# Shaping an antibody against quinol monooxygenase

The starting design is an antibody Fv modelled against quinol monooxygenase from Bacillota, which it meets mostly through its heavy chain.

Starting design: VH: EVQLVESGAEVKKPGASVKVSCKASGYTFTTAVFHWVRQAPGQRLEWMGWILWFIGYAKYSQKFQDRVTITRDTSASTAYMELSSLRSEDTAIYYCARDDEKRYYYGAGFGGGVFAYWGQGTLVTVSS VL: QSALTQPASVSGSPGQSITISCTGTSSDVEDLDYVSWFQQHPGKAPKLMLYDVSKRPSGVSSRFSGSKSGNTASLTISGLQAEDEADYYCSSTLSENKYVFGGGTKLTVL

Target: MIKIVAKNYVKADKVKDYIELAKKLVIATNDKDAGCVHYQLYQDTKDPQVLTFLEEWESEEHLKQHMEAEHFKEMVPALSKFQEKPGELNIYRVAE

Predicted structure:
């Protein structure tokens, strides 16, 4: 079980466009990607420009397959163009 | 602190392959991005490719994509770069470099290749 | 052709300030938001001096500063010291598979 927090800093005038495209990625990921336990976009309640993917994957291999999928290769580059600066990615496993 | 220790110098003949290793100290299975960059004598730095550590997903410069393979072994904390079909112009110092692991790009469209940490370099000499 | 152009050499005297430019020369280099600067002494690996145009990593002297204007990024070294004599390279990320370095600038401290 792998948990991902992928925080994105979106350009002020691109927030609506980012959300619209990111929702398509969320739908495609949940529909097509094996081992996807949770995949959803969240918006920070204090800063509407902060958009975060919260993800859970059964394994590292499932996550790799997700990043190799055509919907990922197509949509993620388009989403990155709406970012005003690099995002932050944190990866967790269950604490033992 | 992060340290990158590369394998020793190599002498190769044209047409051979070389595999350079880059051992990282500390924690490396997360969002770390490892780059391979070379420098021929008297020449500029030249980017070859990167690998995303936790899943082994790699991207290559268009110049090298047909001859280079970048891999990693998570159990050994080591990244590898293999360059095949060596030519005399491949004589260079080969560096591994790592971005700050908390600074992430999905590998998509753009990013700030920071190259925060560097290995000591591996001299590869290609001569007949 | 190089996407980033640097002067081949610059020189200065101890205590002076010097500036090294890094100019985008192709349509692929429209904004220089992700410029890094590296110092390389002979026989040594490059050392990161600045990233994101103007940010200094821990341990780098405040004598090193960066800026940009249009498609030109600049590295300024104030209070020149003998140990600053080295080659200096800029870099930029153009895409996921396009990372470019400038040709390098040899700094001589006279």
């Amino acid at each position: 079980m792998i948990k991902i927090v992928a925080k994105n800093y979106v350009k002020a005038d691109k927030v609506k466009d980012y959300i619209e495209l990111a929702k398509k990625l969320v739908i495609a990921t949940n529909d097509k990607d094996a081992g996807c336990v949770h995949y959803q976009l969240y918006q920070d309640t204090k800063d509407p420009q902060v958009l975060t993917f919260l993800e859970e994957w059964e394994s590292e291999e499932h996550l790799k397959q997700h990043m190799e999928a055509e919907h990922f290769k197509e949509m993620v580059p388009a989403l990155s163009k709406f970012q005003e600066k690099p995002g932050e990615l944190n990866i967790y496993r269950v604490a033992e | 602190e992060v340290q990158l220790v590369e394998s020793g110098a190599e002498v190769k003949k044209p047409g051979a392959s070389v595999k350079v290793s880059c051992k990282a100290s500390g924690y490396t299975f997360t969002t770390a991005v490892f780059h391979w960059v070379r420098q021929a004598p008297g020449q500029r730095l030249e980017w070859m490719g990167w690998i995303l550590w936790f899943i082994g997903y790699a991207k290559y410069s268009q110049k090298f994509q047909d001859r280079v393979t970048i891999t990693r072994d998570t159990s050994a904390s080591t990244a590898y770069m293999e360059l095949s079909s060596l030519r005399s112009e491949d004589t260079a110092i080969y560096y591994c470099a790592r971005d700050d692991e908390k600074r992430y790009y999905y590998g998509a469209g753009f990013g700030g290749g920071v190259f925060a940490y560097w290995g000591q370099g591996t001299l590869v000499t290609v001569s007949s | 052709q190089s996407a980033l152009t640097q002067p081949a050499s610059v020189s200065g005297s101890p205590g002076q300030s010097i500036t090294i430019s890094c100019t985008g020369t192709s349509s692929d280099v429209e904004d220089l938001d992700y410029v890094s600067w590296f110092q390389q002494h002979p026989g040594k690996a490059p050392k990161l001096m600045l990233y994101d145009v103007s940010k200094r990593p821990s341990g780098v002297s405040s004598r090193f500063s960066g800026s940009k204007s249009g498609n030109t990024a600049s590295l300024t070294i104030s209070g020149l010291q003998a140990e600053d004599e080295a080659d200096y390279y800029c870099s930029s990320t153009l895409s996921e598979n396009k990372y470019v370095f400038g040709g390098g600038t040899k700094l001589t401290v006279l």

Numbering is sequential along each chain. Binder residues are marked heavy or light; all others are the target's.

In CDR-H2, heavy Leu52, Ile55 and Tyr57 gather around the target's helical Met67, while heavy Phe54 meets Ile91 on a strand. CDR-H3 reaches from Phe72 to Leu89, and light Tyr34 rests on Pro86. Every structure and outcome here is computed rather than measured.

## CDR-H2 and the Met67 surface

Problem: Should aspartate in place of heavy Tyr57, with arginine in place of heavy Thr31, bind better or worse than the starting baseline?

Solution: Worse; predicted binding drops. The tyrosine lay against Met67 and Glu68, the threonine against Leu89 and Ile91. The mutant cannot be placed reliably, but charges plausibly suit these largely nonpolar surfaces poorly.

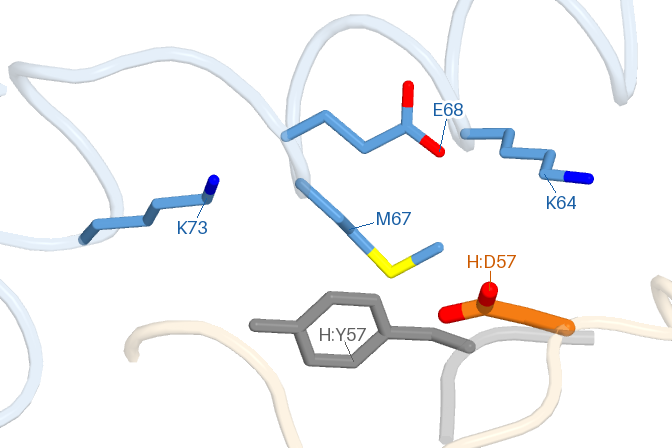
Aspartate in place of heavy Tyr57 near Met67 and Glu68, with the old side chain gray, the new orange and target residues blue. Each close-up shows one of several predicted models, with close polar atoms joined by dashes; the text goes by what most predictions agree on, which may be fewer bonds.

Problem: Is tryptophan in place of heavy Leu52 predicted to make a better binder?

Solution: Yes, predicted better, and it becomes the baseline. Leucine reached only Met67; tryptophan also reaches Leu63, Leu89 and Ile91. Its broad ring probably fills hydrophobic space between helix and strand.

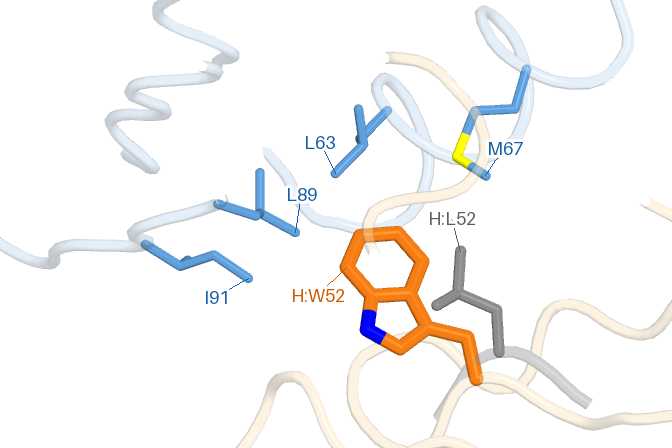
Tryptophan in place of heavy Leu52, with Leu63, Met67, Leu89 and Ile91.

Problem: Is serine in place of heavy Tyr57, with arginine in place of heavy Tyr106, a downgrade?

Solution: Yes, a predicted downgrade. Serine abandons packing on Lys64, Met67 and Glu68 and a hydrogen bond to the Met67 backbone. Arginine leaves Met67 and Phe72, merely grazing Ser80. The binder shifts, and heavy Trp52 loses Leu63.

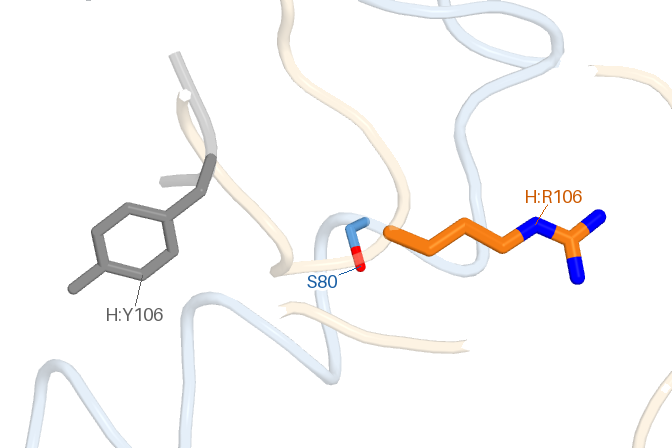
Arginine in place of heavy Tyr106 near Ser80, with the old binder overlaid on the new pose.

Problem: Which way does binding move with leucine in place of heavy Trp52 and glutamine in place of heavy Arg103?

Solution: Sharply downward, in the prediction. Tryptophan's hydrophobic bridge and arginine's contact with Pro86 vanish, and neither replacement holds the target as the binder moves. The reversal probably contributes, though glutamine may too.

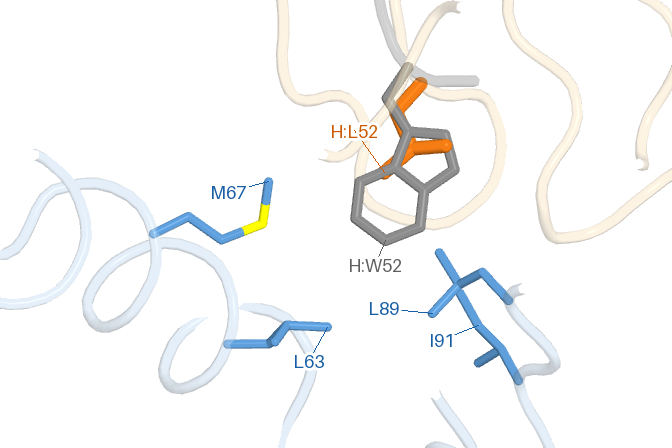
Leucine in place of heavy Trp52, with Leu63, Met67, Leu89 and Ile91.

Problem: Should leucine in place of heavy Phe54, with aspartate in place of heavy Gly109, bind better or worse?

Solution: Worse; modelled binding falls. Leucine keeps Glu60 and Ile91 but loses Ile2 and Leu63, suggesting that the ring's reach matters. Glycine skimmed Ser80, whereas aspartate finds no lasting partner. Either substitution could be responsible.

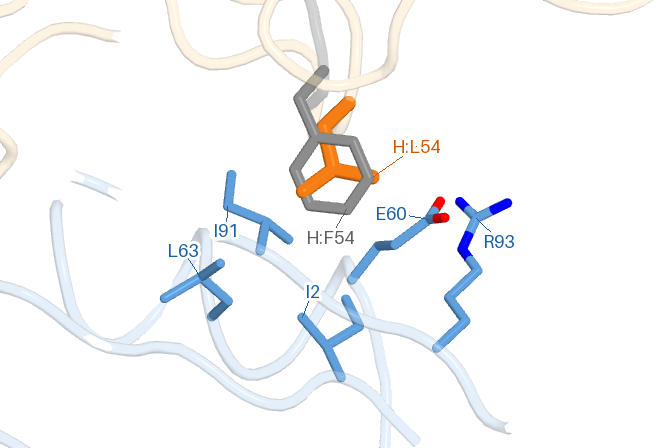
Leucine in place of heavy Phe54, with Ile2, Glu60, Leu63 and Ile91.

## CDR-H3 and its CDR-H2 neighbours

Problem: Is aspartate in place of heavy Lys102, with glycine in place of heavy Ala108, predicted to bind better?

Solution: No, predicted comparable. Lysine's backbone hydrogen bond with Leu89 gives way to a faint touch on Gly87, and glycine trades alanine's marginal contacts for another at Ser80. The contacts do not explain why losing the bond costs so little.

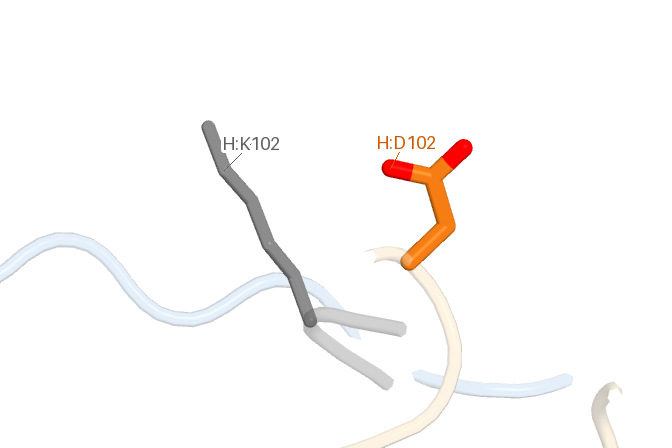
Aspartate in place of heavy Lys102, with the old binder overlaid on the new pose.

Problem: Should phenylalanine in place of heavy Tyr106 count as a downgrade?

Solution: No, it is computed as a lateral move. The ring keeps Met67 and Phe72 and adds Val76, so the hydroxyl seems dispensable. As with every tie, the baseline stays.

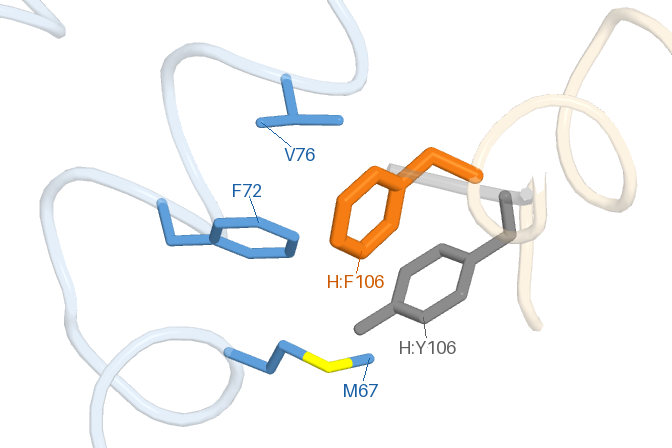
Phenylalanine in place of heavy Tyr106, with Met67, Phe72 and Val76.

Problem: Which way does binding go with glutamine in place of heavy Gly56 and phenylalanine in place of heavy Lys102?

Solution: Upward: predicted binding improves, and both join the baseline. Glutamine, like glycine, only brushes Lys64. Phenylalanine exchanges the backbone bond to Leu89 for packing against Met67 and Leu89, while the binder resettles and heavy Tyr106 also reaches Leu89. Added hydrophobic burial is a likely cause, though neither substitution is tested alone.

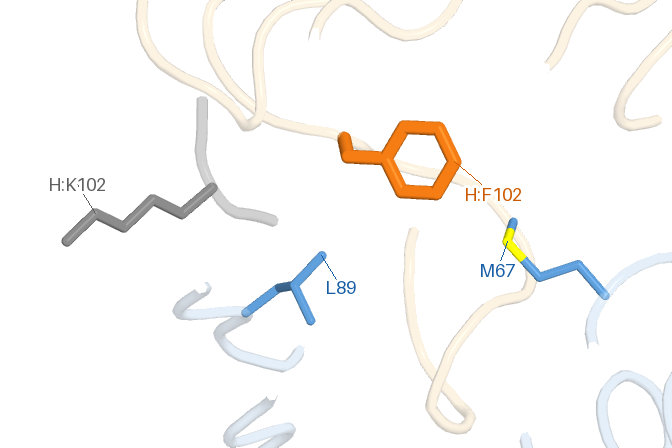
Phenylalanine in place of heavy Lys102 near Met67 and Leu89, with the old binder overlaid.

Problem: Should arginines in place of heavy Gly107 and heavy Gly109 strengthen or weaken binding?

Solution: Neither; predicted binding is about the same. Both glycines made only glancing contacts. Heavy Arg107 hydrogen-bonds to the Gly87 backbone, and heavy Arg109 lies against Ser80 and Lys81. Repulsion from Lys81, and heavy Tyr106 leaving Leu89, may offset the gains.

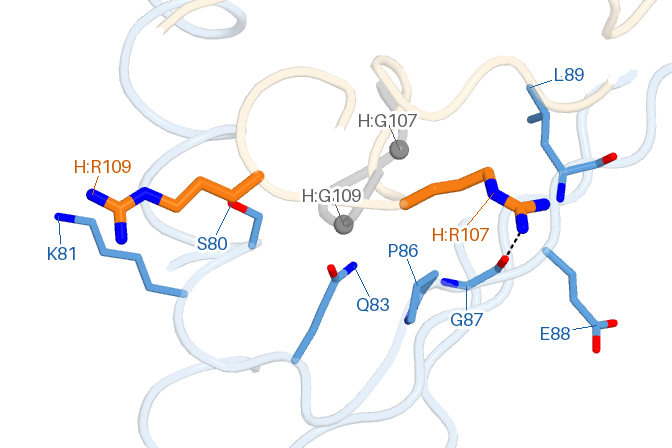
Arginines in place of heavy Gly107 and heavy Gly109 near Lys81 and Gly87, with the old binder overlaid.

Problem: Is threonine in place of heavy Ile55 expected to bind better?

Solution: No, predicted comparable. Both side chains meet Glu60, Leu63 and Lys64, a partly charged patch that apparently accepts a smaller, more polar neighbour.

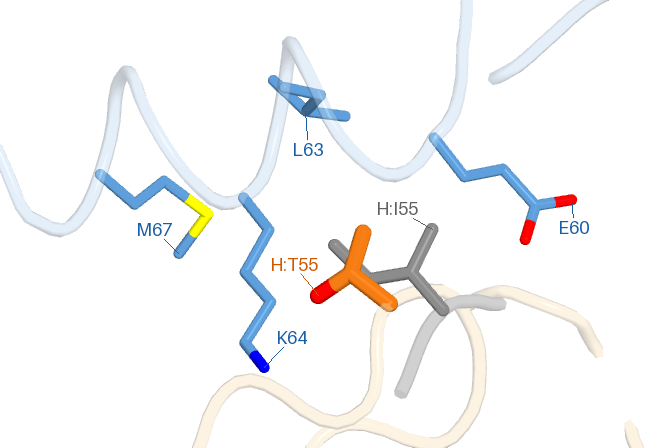
Threonine in place of heavy Ile55, with Glu60, Leu63 and Lys64.

Problem: Is lysine in place of heavy Tyr106, with asparagine in place of heavy Phe110, a step down?

Solution: No, a predicted step sideways. Tyrosine covered Ile4 and Leu89; lysine instead forms a salt bridge with Glu55 and hydrogen bonds to Tyr39 and His66. Asparagine meets Ser80, where phenylalanine had no stable contact. The cost of stripping water from lysine may cancel its new bonds.

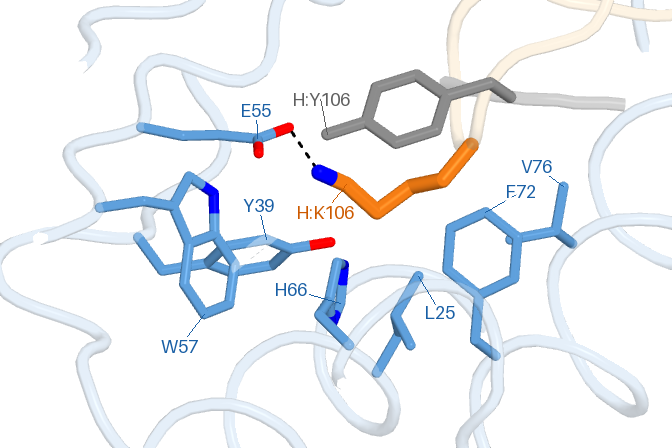
Lysine in place of heavy Tyr106, with Tyr39, Glu55 and His66.

Problem: In which direction does arginine alone, in place of heavy Tyr106, move binding?

Solution: No directional change is predicted. The binder shifts, and this position leaves Ile4 and Leu89 for Lys81, near the like-charged Lys11. Heavy Tyr104 gains Val76, perhaps compensating.

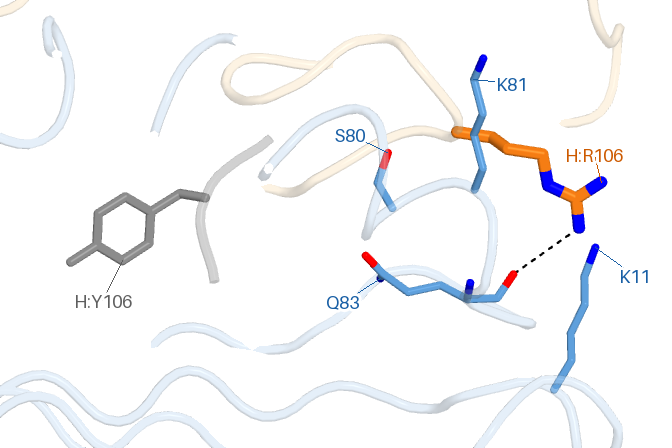
Arginine in place of heavy Tyr106 near Lys11 and Lys81, with the old binder overlaid.

Problem: Should tryptophan in place of heavy Phe54, with tyrosine in place of heavy Gly109, bind better or worse?

Solution: Far worse; predicted binding drops steeply. Phenylalanine nestled among Ile2, Leu63, Ile91 and Arg93, while glycine skimmed Ser80, Gln83 and Lys85. Either larger residue might crowd its site, but no dependable structure emerges to show this.

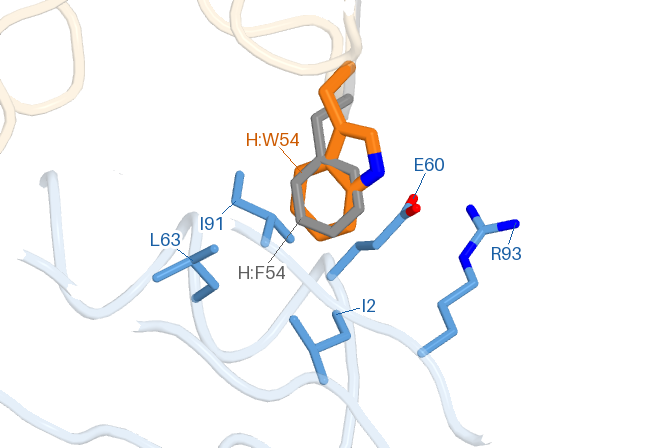
Tryptophan in place of heavy Phe54, with Ile2, Leu63, Ile91 and Arg93.

## CDR-H3 along Ser80 to Leu89

Problem: Is leucine in place of heavy Ala108 predicted to make a better binder?

Solution: No, predicted comparable. Faint contacts with Asn8, Ser80 and Gln83 become packing against Pro86, but heavy Tyr106 loses Leu89, possibly an even trade.

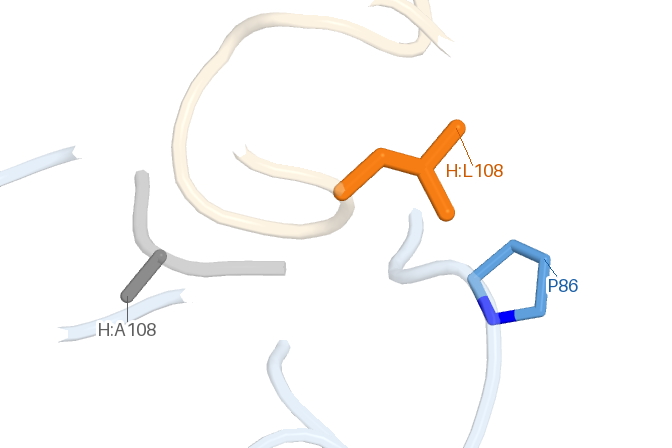
Leucine in place of heavy Ala108 near Pro86, with the old binder overlaid.

Problem: Is phenylalanine in place of heavy Tyr106, with tyrosine in place of heavy Phe110, a downgrade?

Solution: No, a large predicted upgrade, and both enter the baseline. Heavy Phe106 gives up Ile4, keeps Leu89 and adds Ala6, Asn8, Gly87 and Glu88. Heavy Tyr110 settles on Ser80, where its predecessor had no firm hold. Shedding a hydroxyl may help one ring lie against the strands, while gaining one may suit the other's polar surroundings. The same heavy Phe106 was neutral alone on an earlier baseline, so the gain may depend on its partner or the changed setting.

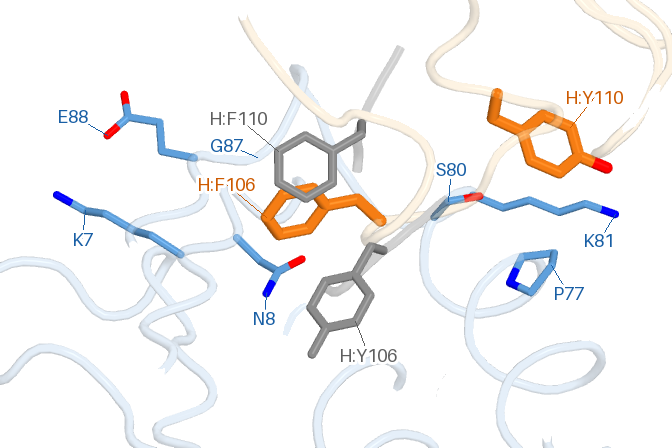
Phenylalanine in place of heavy Tyr106 and tyrosine in place of heavy Phe110, with Asn8, Ser80, Gly87 and Glu88.

Problem: Which way does binding move with isoleucine in place of heavy Tyr57 and threonine in place of heavy Phe106?

Solution: Downward: modelled binding deteriorates. Isoleucine retains Lys64 and Met67 but loses Glu68 and its hydrogen bond. Threonine gains a backbone bond to Gln83 but releases Ala6 and Asn8. Losing either ring could account for the decline.

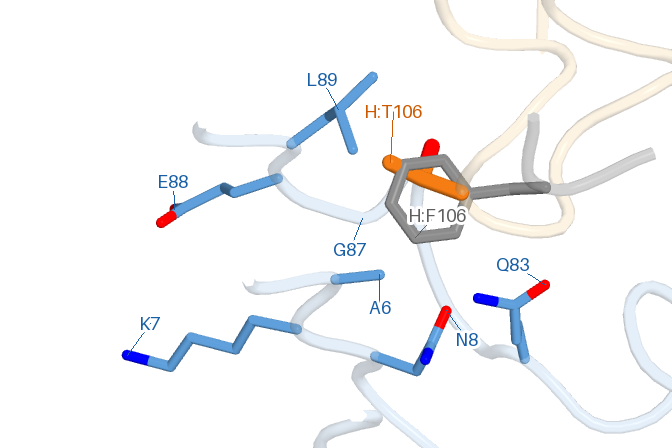
Threonine in place of heavy Phe106, with Ala6, Asn8, Gln83 and Leu89.

Problem: Should prolines in place of heavy Phe106 and heavy Tyr110 bind better or worse?

Solution: Far worse, by prediction. Heavy Pro106 moves off the strands to Gln83, Lys85 and Pro86, and heavy Pro110 loses Ser80. The binder shifts, and heavy Tyr105 lets go of Ile4. Besides removing two aromatic rings, the prolines probably distort the loop.

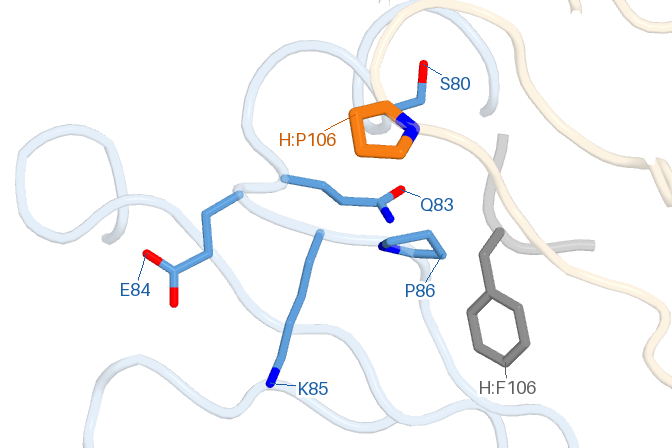
Proline in place of heavy Phe106 near Gln83, Lys85 and Pro86, with the old binder overlaid.

## The whole interface

The best design carries heavy Trp52, Gln56, Phe102, Phe106 and Tyr110. It is predicted to bind far better than the start, with a confidently modelled interface.

Final design: VH: EVQLVESGAEVKKPGASVKVSCKASGYTFTTAVFHWVRQAPGQRLEWMGWIWWFIQYAKYSQKFQDRVTITRDTSASTAYMELSSLRSEDTAIYYCARDDEFRYYFGAGYGGGVFAYWGQGTLVTVSS VL: QSALTQPASVSGSPGQSITISCTGTSSDVEDLDYVSWFQQHPGKAPKLMLYDVSKRPSGVSSRFSGSKSGNTASLTISGLQAEDEADYYCSSTLSENKYVFGGGTKLTVL

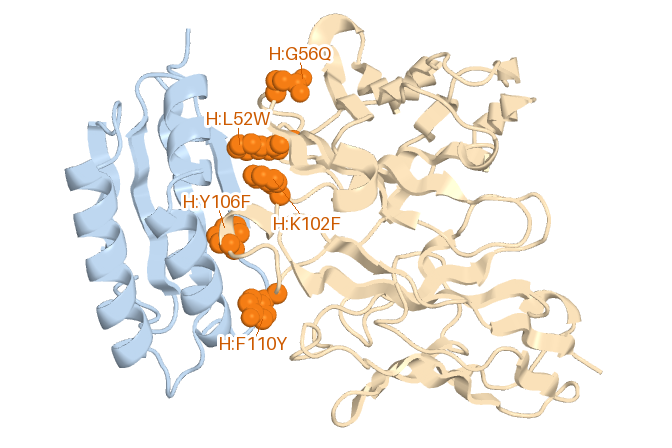
The final complex, with the target pale blue, the binder pale orange and side chains that differ from the start as orange spheres.

The predictions favor aromatic cover for the target's hydrophobic Leu63, Met67, Leu89 and Ile91. Heavy Trp52 has the clearest support, with heavy Phe54 and heavy Phe102 sharing that surface. Heavy Tyr105, never substituted, also packs broadly there and hydrogen-bonds to Glu55. Alongside, the favored pairing is heavy Phe106 on the strands and heavy Tyr110 on Ser80.

At the polar rim, the model pairs Glu68 with heavy Tyr57 through a hydrogen bond and with heavy Lys59 through a salt bridge, while light Glu30 bridges to Lys81. Heavy positions 55, 107 and 108 tolerate the replacements tried, without predicted gain.

The predictions discourage shrinking heavy Trp52, resizing heavy Phe54, removing the ring of heavy Tyr57, and putting prolines at heavy 106 and 110. Most of these warnings come from paired substitutions, so the blame on any single position remains an inference.